The target was 4a-hydroxytetrahydrobiopterin dehydratase from Pseudomonadota.

Target sequence: MADLPPEGWQLQQKPLMLTRRFNFPGYAQTRKFLDDLAVLSERDGCYPDLNFGKTHVSVTIAAAGAELSAAESDFAAAANQLAGKIE

Starting nanobody, numbered sequentially rather than by an antibody scheme: QVQLQESGGGLVQAGGSLRLSCAASGRTSSIYTMGWFRQAPGKEREFVATVVVEINFRVYADFVKGRFTLSRDNAKNMVYLQMNSLKPEDTAVYYCGASVRKRLVIEPEQYNYWGQGTQVTVSS

Computed backbone of the complex, before any changes:
């Protein structure tokens, strides 16, 4: 049983998904995060939906099955690490 | 060369749905990114959504807010834009674009090929 979503992520039940909004100082950092997420997605085979503006990215990871998988939770945690490395 | 052809536009009442299609032909193996843009009269062409085709990585503009879904059929070199909960402010000509750059592209200036556009009109 996955106890808690990764730090900063919200767990939604209808439909089952993890969501988080990431904020950045400007478009350059926001754009870098989008690019880094594309690399992460290709590496890990997890394909979130992304909504973005000039200073934010909202990431949605929908569960493929009846429960969130370890891979989906790991992607959310890895996205946190990518965002933390962007200034 | 790549040719792009949009279809599926039309007139719909607010709250309604439309599905746009973009068919790619020609040297389609060179395409890395396919996306949708829109342009209302007197405004610049605006990013709507794009996909990095080989990995199905999808990115949406914030105004979409979950109302539009981008999907693709690799076998037919097609991308689709399912547009739900349409609002009058969604009224625009919608353009399909494609880029051969091997990176995510969002800015319209980075797209190499464009379709002719399909009109979407949302009435109140």
């Amino acid at each position: 049983m996955a106890d808690l979503p990764p730090e900063g992520w919200q767990l939604q039940q209808k439909p089952l998904m993890l969501t988080r909004r990431f904020n950045f100082p400007g478009y350059a950092q926001t754009r870098k995060f989008l690019d880094d997420l594309a690399v992460l997605s290709e590496r890990d085979g997890c394909y979130p939906d992304l909504n973005f503006g000039k200073t934010h990215v909202s990431v949605t990871i929908a569960a493929a099955g009846a429960e969130l998988s370890a891979a989906e939770s790991d992607f959310a945690a890895a996205a946190n690490q990518l965002a933390g490395k962007i200034e | 060369q790549v040719q792009l052809q949009e279809s599926g536009g039309g007139l719909v009442q607010a709250g309604g749905s439309l599905r746009l299609s973009c068919a790619a032909s020609g040297r389609t193996s060179s395409i890395y990114t396919m996306g949708w843009f829109r342009q209302a009269p007197g405004k610049e062409r605006e990013f709507v959504a794009t996909v990095v085709v080989e990995i199905n990585f999808r990115v949406y503009a914030d105004f979409v807010k979950g109302r539009f879904t981008l999907s693709r059929d690799n076998a037919k070199n097609m991308v689709y834009l399912q547009m739900n909960s349409l609002k009058p402010e969604d009224t625009a000509v919608y353009y399909c674009g494609a880029s051969v750059r091997k990176r995510l592209v969002i800015e319209p200036e980075q797209y190499n090929y464009w379709g002719q556009g399909t009109q979407v009109t949302v009435s109140s």

All structures and binding outcomes here are computed predictions, and none comes from an assay.

## Round 1

F57Y+R58Y+I106L was predicted to bind far worse than the starting design, which remained the template. In CDR2, Phe57 had nestled against the target's Leu37, Ala38, Ser41 and Leu50, while Arg58 formed a salt bridge with its Asp49. Ile106 in CDR3 had rested on target Arg31 and Phe52. The variant could not be placed reliably, but a hydroxyl in a mostly nonpolar patch and the loss of a positive charge were both plausible costs.

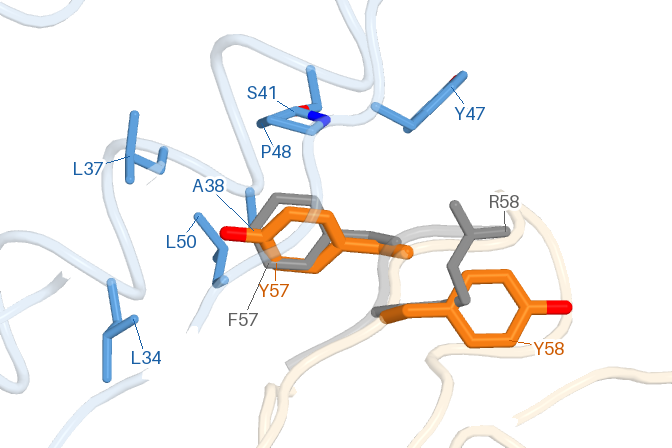
F57Y and R58Y near target Leu37, Ala38 and Leu50, with old side chains gray, new ones orange and target residues blue. Only one of the repeated predictions is pictured each time, with dashes for its possible hydrogen bonds; only those that persist from model to model count as bonds in the text.

## Round 2

I55D+F57I+L104I+I106D was also predicted to bind much worse, and the nanobody adopted a different pose. Ile55 had touched target Glu42, and Leu104 had met target Leu34 while its backbone hydrogen-bonded to Arg31. Now Asp55 had no lasting partner, Ile57 lay against target Gln29, and Ile104 against Ala28 and Lys32. Asp106 paired with that lysine but sat near the target's like-charged Asp36. A new salt bridge apparently could not make up for abandoning the original hydrophobic contacts.

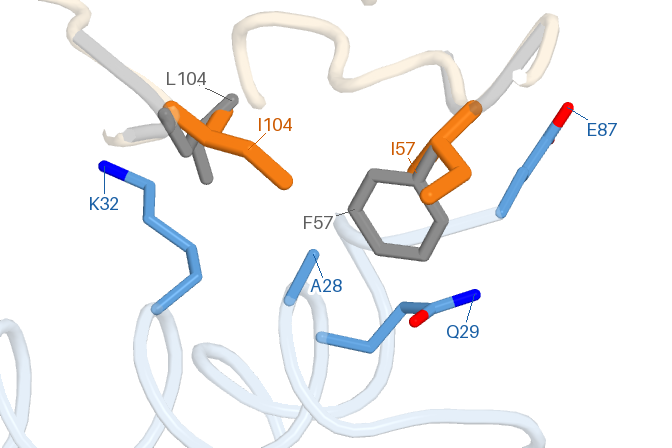
F57I and L104I near target Ala28, Gln29 and Lys32, with the old binder laid onto the new pose.

## Round 3

F57V+L104Y+E107N was predicted to be very harmful, and no dependable complex emerged. Valine offered less surface than the Phe57 ring, and tyrosine put a bulkier group where Leu104 had met the target's helix. Glu107 had hydrogen-bonded to target Tyr27 and formed a salt bridge with Arg31, which neutral asparagine could not reproduce.

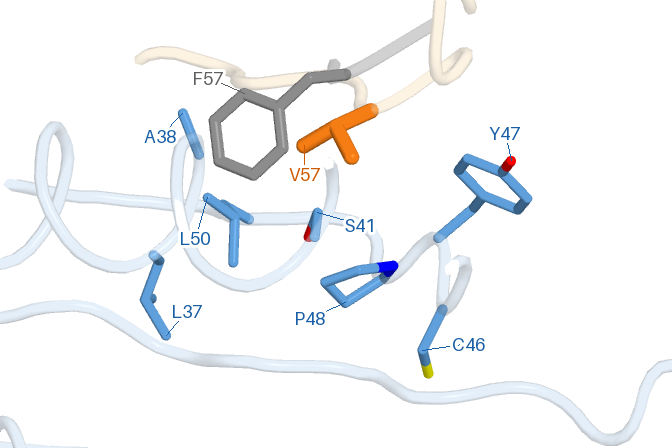
F57V beside target Leu37, Ala38, Ser41 and Leu50.

## Round 4

I55Y+V100I+P108A was predicted to bind better and became the template. Tyr55 kept the contact with target Glu42, added a hydrogen bond to it and reached target Tyr47. CDR3 positions 100 and 108 made no lasting target contact before or after, so the larger aromatic side chain was the likeliest contributor. Elsewhere, Leu104 gained target Ala38, while the binder's Val59, Tyr60 and Ala61 lost contacts with target Leu34, Leu50 and Asn51, respectively.

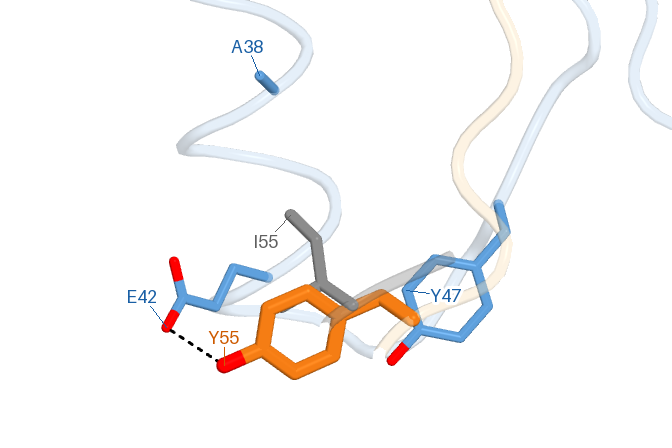
I55Y with target Ala38, Glu42 and Tyr47.

## Round 5

With Y55R+V105S, the nanobody was predicted to bind worse. Arg55 still lay against target Glu42 and Tyr47 and now formed a salt bridge with the glutamate, while Ser105 gave up valine's faint contact with target Arg31. Phe57 shifted toward target Tyr47 and away from Leu37 and Ser41, and Leu104 lost target Ala38. The poorer packing may have outweighed both the charge pair and Ala61's restored hydrogen bond to target Asn51.

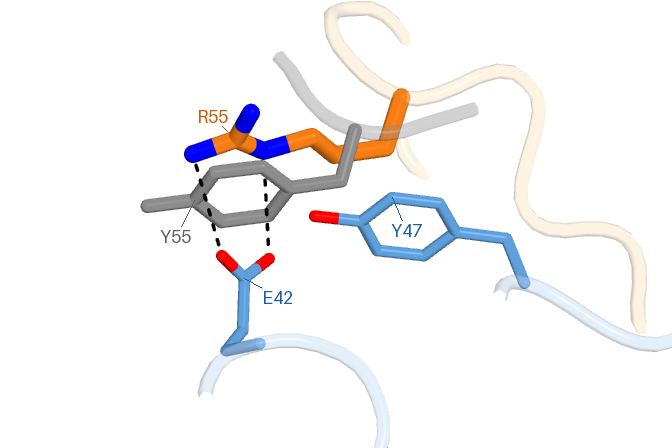
Y55R with target Glu42 and Tyr47.

## Round 6

F57H+R58M+L104M was predicted to bind far worse. In the template, Phe57 also reached target Pro48, and Arg58 supplemented its salt bridge with a backbone hydrogen bond to target Leu50. Histidine made position 57 more polar, Met58 lacked the charge, and Met104 was more flexible than leucine. With no trustworthy pose, these possible costs could not be separated.

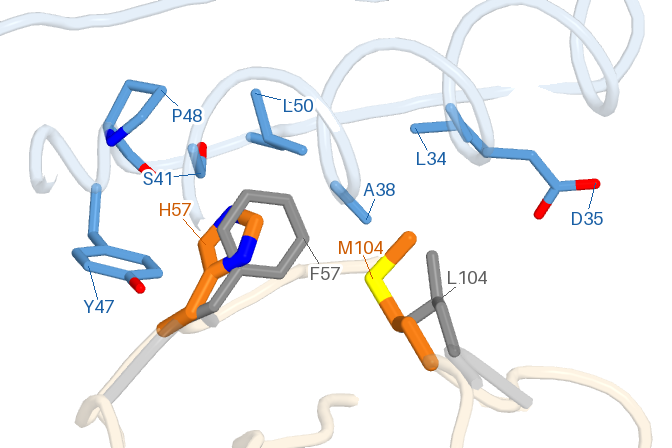
F57H and L104M near target Leu34, Ala38 and Leu50.

## Round 7

The CDR2 pair V52I+E54R was predicted to be helpful and was carried forward. Neither original residue had held a steady target contact. Ile52 now just grazed target Ala38, and Arg54 still had no regular partner, so the contacts explained little. Exchanging a negative charge for a positive one may have suited a loop lying near the target's acidic Glu42.

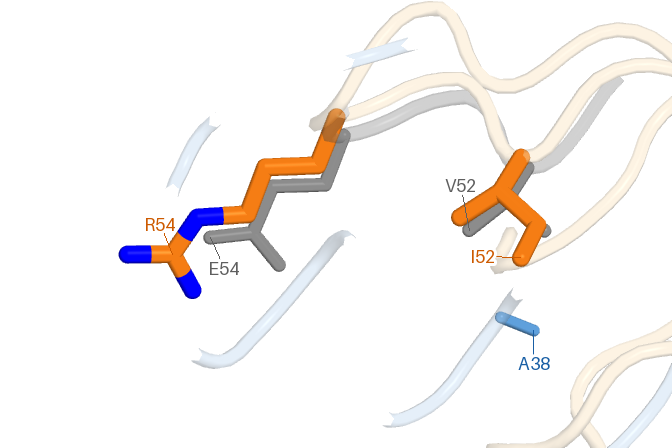
V52I and E54R with target Ala38.

## Round 8

Y55Q+N56D+F57W+R58G was predicted to bind much worse than the new template. Gln55 kept target Tyr47 but lost Glu42, and Asp56 lost asparagine's light touch on that tyrosine. Trp57 met target Ala38, Tyr47 and Leu50 and hydrogen-bonded to the Pro48 backbone, but no longer lay against Leu37 or Ser41. Gly58 lost both the salt bridge and the backbone hydrogen bond, perhaps because its flexibility loosened the pairing with the target's strand.

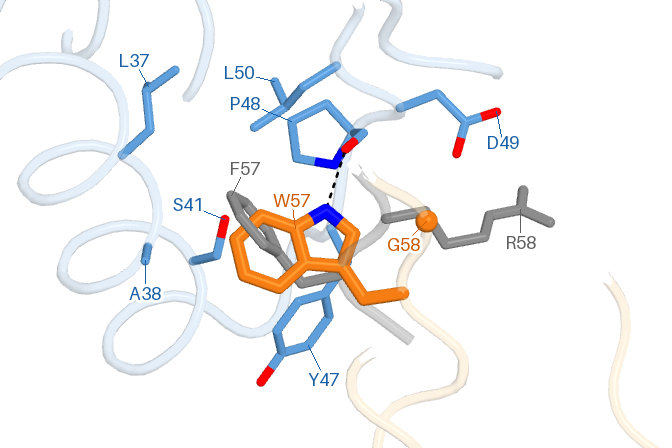
F57W and R58G near target Ala38, Pro48, Asp49 and Leu50.

## Round 9

Y55G+N56L+R103H+L104N was predicted to be strongly harmful. Gly55 and Leu56 only brushed target Tyr47. Arg103, originally paired with target Asp35, lay near the like-charged Arg31 in this template, and histidine relieved that. Asn104 hydrogen-bonded to target Arg31 and Asp35 but lost leucine's packing against Leu34 and Ala38, while Ile106 moved from target Arg31 toward Tyr27 and Leu34. The polar gains seemed too small to repay the lost nonpolar surface.

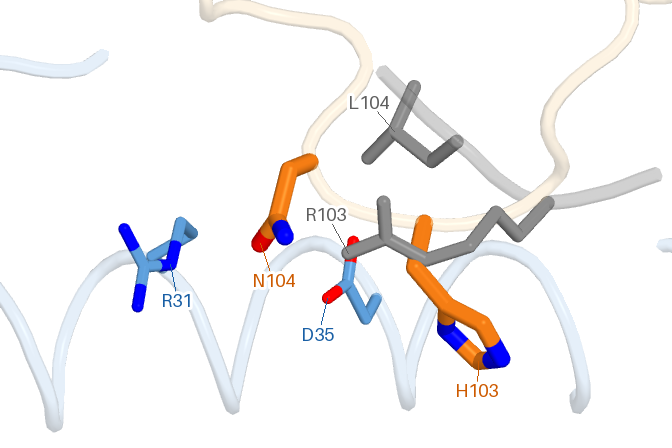
L104N and R103H near target Arg31 and Asp35, with the old binder laid onto the new pose.

## Round 10

The Y55A+V59P variant was predicted to bind worse. Ala55 made a backbone hydrogen bond to target Tyr47 but lost the ring's packing and its bond to Glu42. Val59 had lain against target Leu50 and Phe52, whereas proline kept only Phe52. Arg58 also lost its backbone bond to Leu50, and Phe57 and Leu104 lost target Pro48 and Ala38, respectively. Proline fits poorly in a paired strand and may have distorted its neighbors.

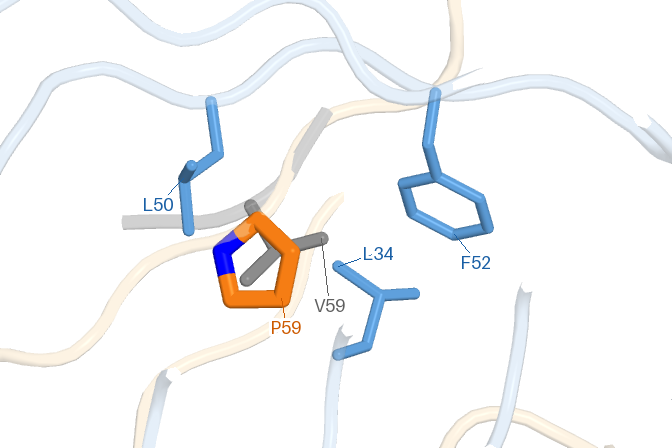
V59P with target Leu34, Leu50 and Phe52.

## Round 11

F57L+R58N+R103M+I106K was predicted to bind far worse and yielded no convincing placement. Met103 removed a positive charge near target Arg31, but Lys106 introduced another where isoleucine had touched Arg31 and Phe52. Leu57 lacked the ring, and Asn58 could not form a salt bridge with target Asp49. Either loop could have been responsible.

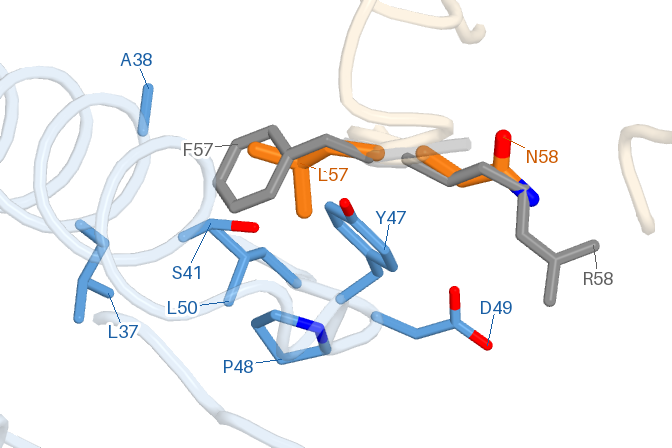
F57L and R58N near target Ala38, Asp49 and Leu50, with the variant laid onto the earlier design's pose.

## Round 12

I52L+Y55I+F57M+I106V was predicted to be harmless but no improvement, so the template stayed. Leu52 still grazed target Ala38, Ile55 kept Glu42 and Tyr47 without the hydrogen bond, and Val106 kept Arg31 and Phe52. Met57 retained target Ala38, Pro48 and Leu50 but not Leu37 or Ser41, showing that a ring was not indispensable. New bonds from binder Tyr32 and Arg54 to target Glu42 may have offset these losses and that of Glu107's hydrogen bond to target Tyr27.

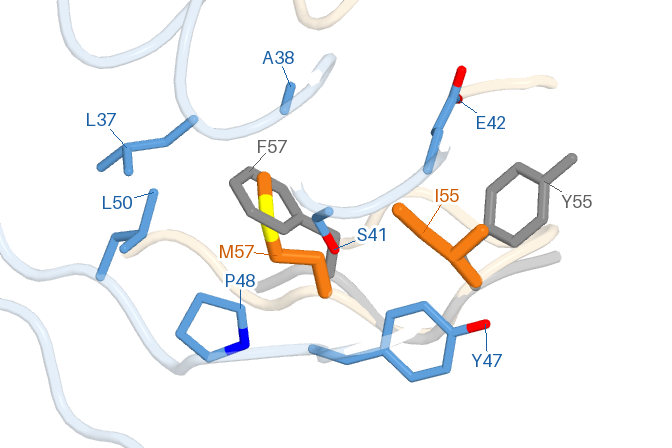
F57M and Y55I near target Ala38, Glu42, Tyr47 and Leu50.

## Round 13

N56F+R58M+V59F+I106V was predicted to be very harmful, leaving the binding mode uncertain. Val106 had just been tolerated and Asn56 had made only marginal contact with target Tyr47, which cast more suspicion on the other two mutations. Met58 removed the charge facing target Asp49, and Phe59 may have been too bulky for valine's place against Leu50 and Phe52.

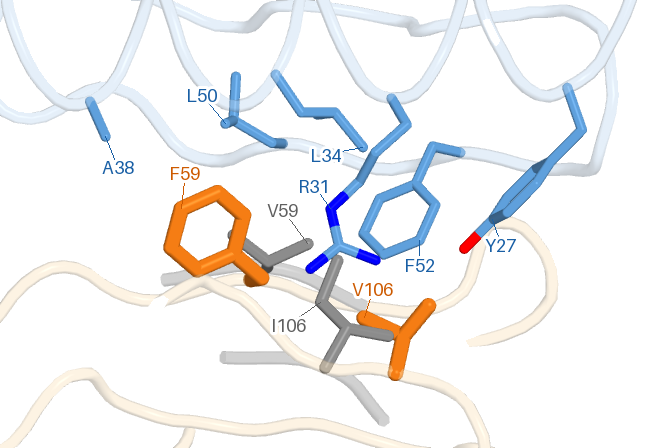
I106V and V59F near target Arg31, Leu34, Leu50 and Phe52.

## Round 14

Y55K+I106P was predicted to bind far worse, although the contacts changed too little to explain it. Lys55 lay against target Glu42 and Tyr47, replacing the hydrogen bond with a salt bridge. Pro106 kept target Arg31 and Phe52, while Leu104 lost Ala38. Proline may have strained CDR3, and, as with Arg55, an added charge pair did not guarantee a predicted gain.

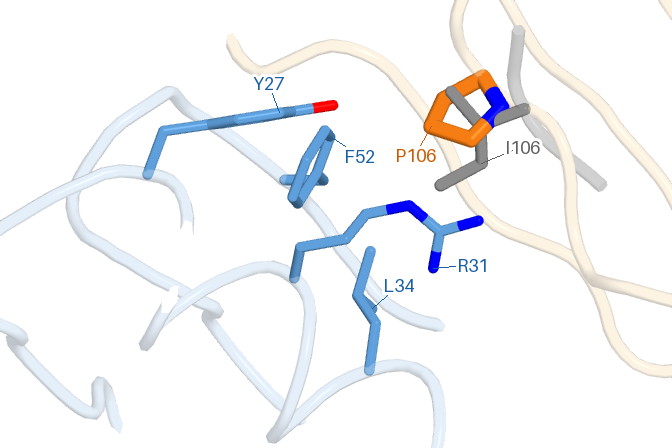
I106P with target Tyr27, Arg31, Leu34 and Phe52.

## Round 15

With Y32F+F57S+R103G+I106R, the nanobody was predicted to bind much worse and could not be positioned with confidence. Tyr32 in CDR1 had only skimmed target Glu42, and Gly103 removed a possible repulsion. The likelier costs were Ser57, too small to cover the patch around target Leu37 and Leu50, and Arg106, which put a positive charge in the position facing target Arg31.

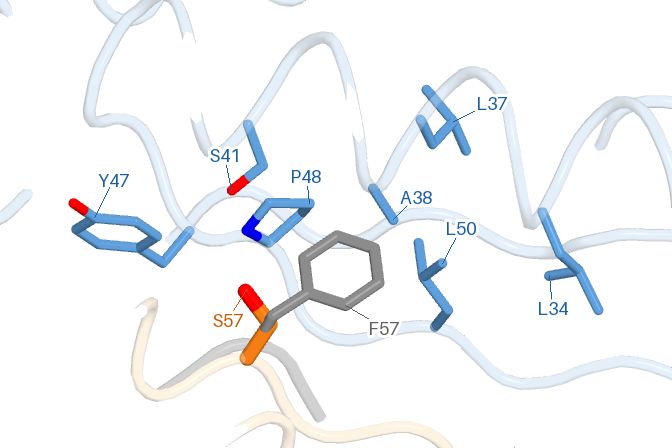
F57S near target Leu37, Ala38 and Leu50, with the variant laid onto the earlier design's pose.

## Round 16

Y32L+R58V+I106V was predicted to be strongly harmful, again without a reliable pose. Phe57 was intact, Tyr32 had contributed little direct contact, and Val106 had been tolerated in round 12. That pointed to the loss of Arg58's salt bridge with target Asp49, although an effect of Leu32 on the nanobody's own loops could not be excluded.

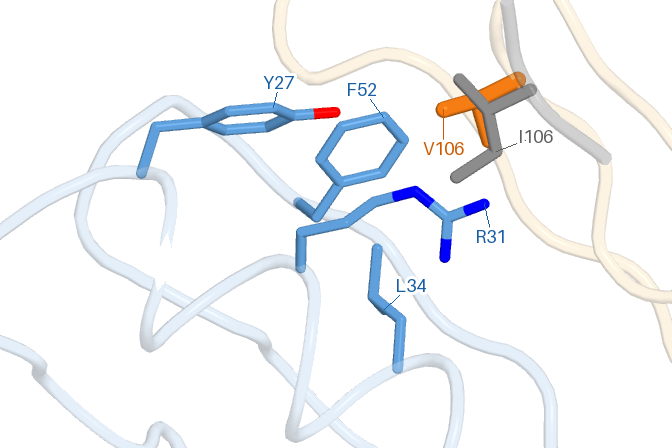
I106V near target Arg31, Leu34 and Phe52, with the variant laid onto the earlier design's pose.

## Round 17

T33S+Y55F+V105A+Q110E was predicted to bind better and became the template. In CDR3, Gln110 had merely brushed target Arg31, whereas Glu110 formed a salt bridge with it, a plausible source of the gain. Phe55 kept target Glu42 and Tyr47, suggesting that tyrosine's hydrogen bond was dispensable. Ser33 in CDR1 and Ala105 had no lasting target contacts, and Leu104's loss of target Ala38 was tolerated.

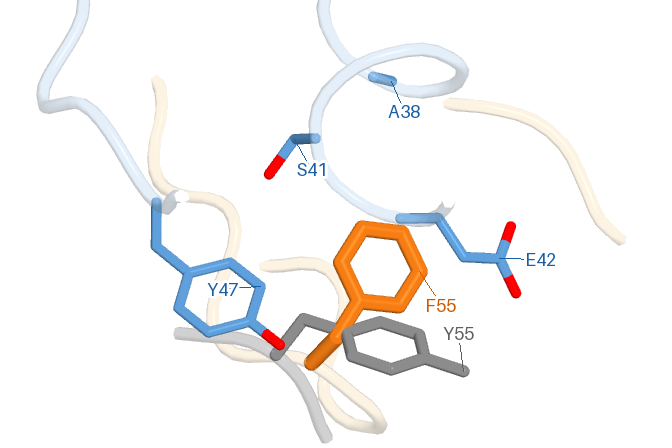
Y55F with target Ala38, Ser41, Glu42 and Tyr47.

## Round 18

F55M+F57S+R58V was predicted to bind far worse. Met55 preserved the contacts with target Glu42 and Tyr47, but Ser57 only skimmed Tyr47 and Pro48, leaving phenylalanine's patch uncovered. Val58 retained the backbone hydrogen bond to target Leu50 and lost the salt bridge with Asp49. Backbone pairing was apparently insufficient without the side chains at 57 and 58.

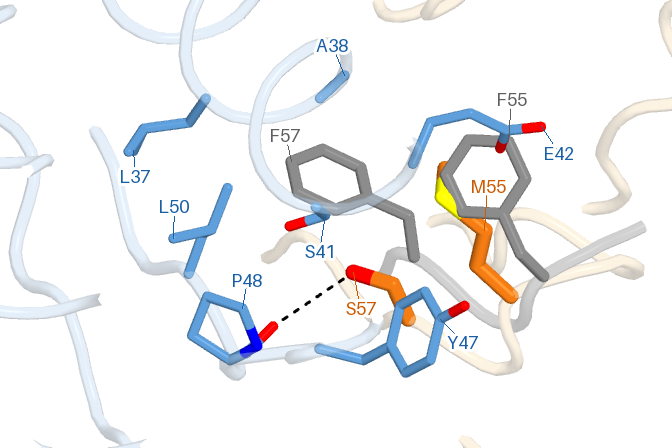
F57S and F55M near target Leu37, Glu42, Tyr47 and Leu50.

## Round 19

R58T+L104P+A105L+I106L was predicted to be very harmful. CDR3 held its ground: Pro104 kept leucine's contacts and added target Ala38, Leu105 brushed Arg31, and Leu106 still met Arg31, Leu34 and Phe52. Thr58, however, lost both the salt bridge with target Asp49 and the backbone bond to Leu50, and framework Phe47 lost target Phe52. These losses probably outweighed the new contacts of Phe57 and Val59 with target Leu34.

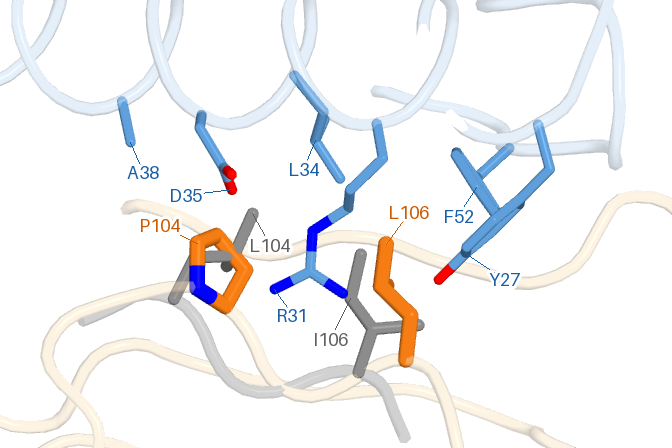
I106L and L104P near target Arg31, Leu34, Ala38 and Phe52.

## What the target favored

The best design came from round 17 and carried T33S+V52I+E54R+I55F+V100I+V105A+P108A+Q110E. It was predicted to bind far better than the starting nanobody, with a confidently modelled interface.

Final sequence: QVQLQESGGGLVQAGGSLRLSCAASGRTSSIYSMGWFRQAPGKEREFVATVIVRFNFRVYADFVKGRFTLSRDNAKNMVYLQMNSLKPEDTAVYYCGASIRKRLAIEAEEYNYWGQGTQVTVSS

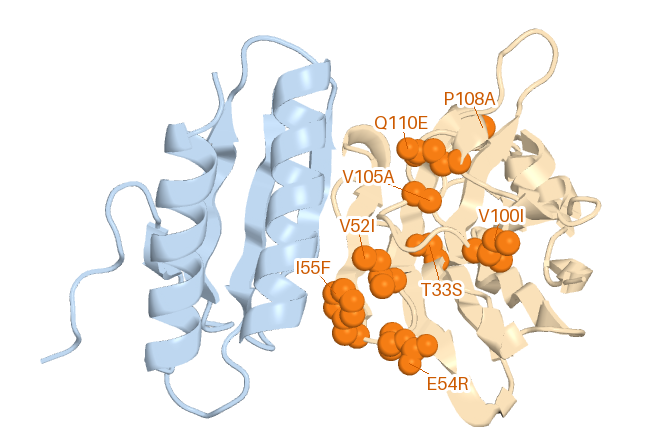
The whole final complex, with the target pale blue, the binder pale orange and side chains that differ from the start as orange spheres.

Because mutations always came in groups, the preferences of single positions remained inferences. The predictions favored a binder that paired with the target's strand, through backbone hydrogen bonds from Arg58, Tyr60 and Asp62 to target Leu50 and Phe52. Arg58 also supplied the charge for target Asp49, and every variant that replaced it was predicted to bind far worse.

Around that strand, the predictions favored nonpolar side chains. Phe57 covered the patch between target Leu37, Ala38 and Leu50, with methionine the only substitute seen in a tolerated variant. Val59 and framework Phe47 met target Phe52, and an aromatic ring at 55 suited target Glu42 and Tyr47. In CDR3, they favored leucine at 104 against target Leu34, isoleucine or possibly valine at 106 against Arg31 and Phe52, and glutamates at 107 and 110 for target Tyr27 and Arg31.

They disfavored variants with small or polar residues at 57, charges at 55 or 106, or proline at 59, 104 or 106. The predicted gains came from changes around the edge of the interface that left its hydrophobic center, strand pairing and Arg58 in place.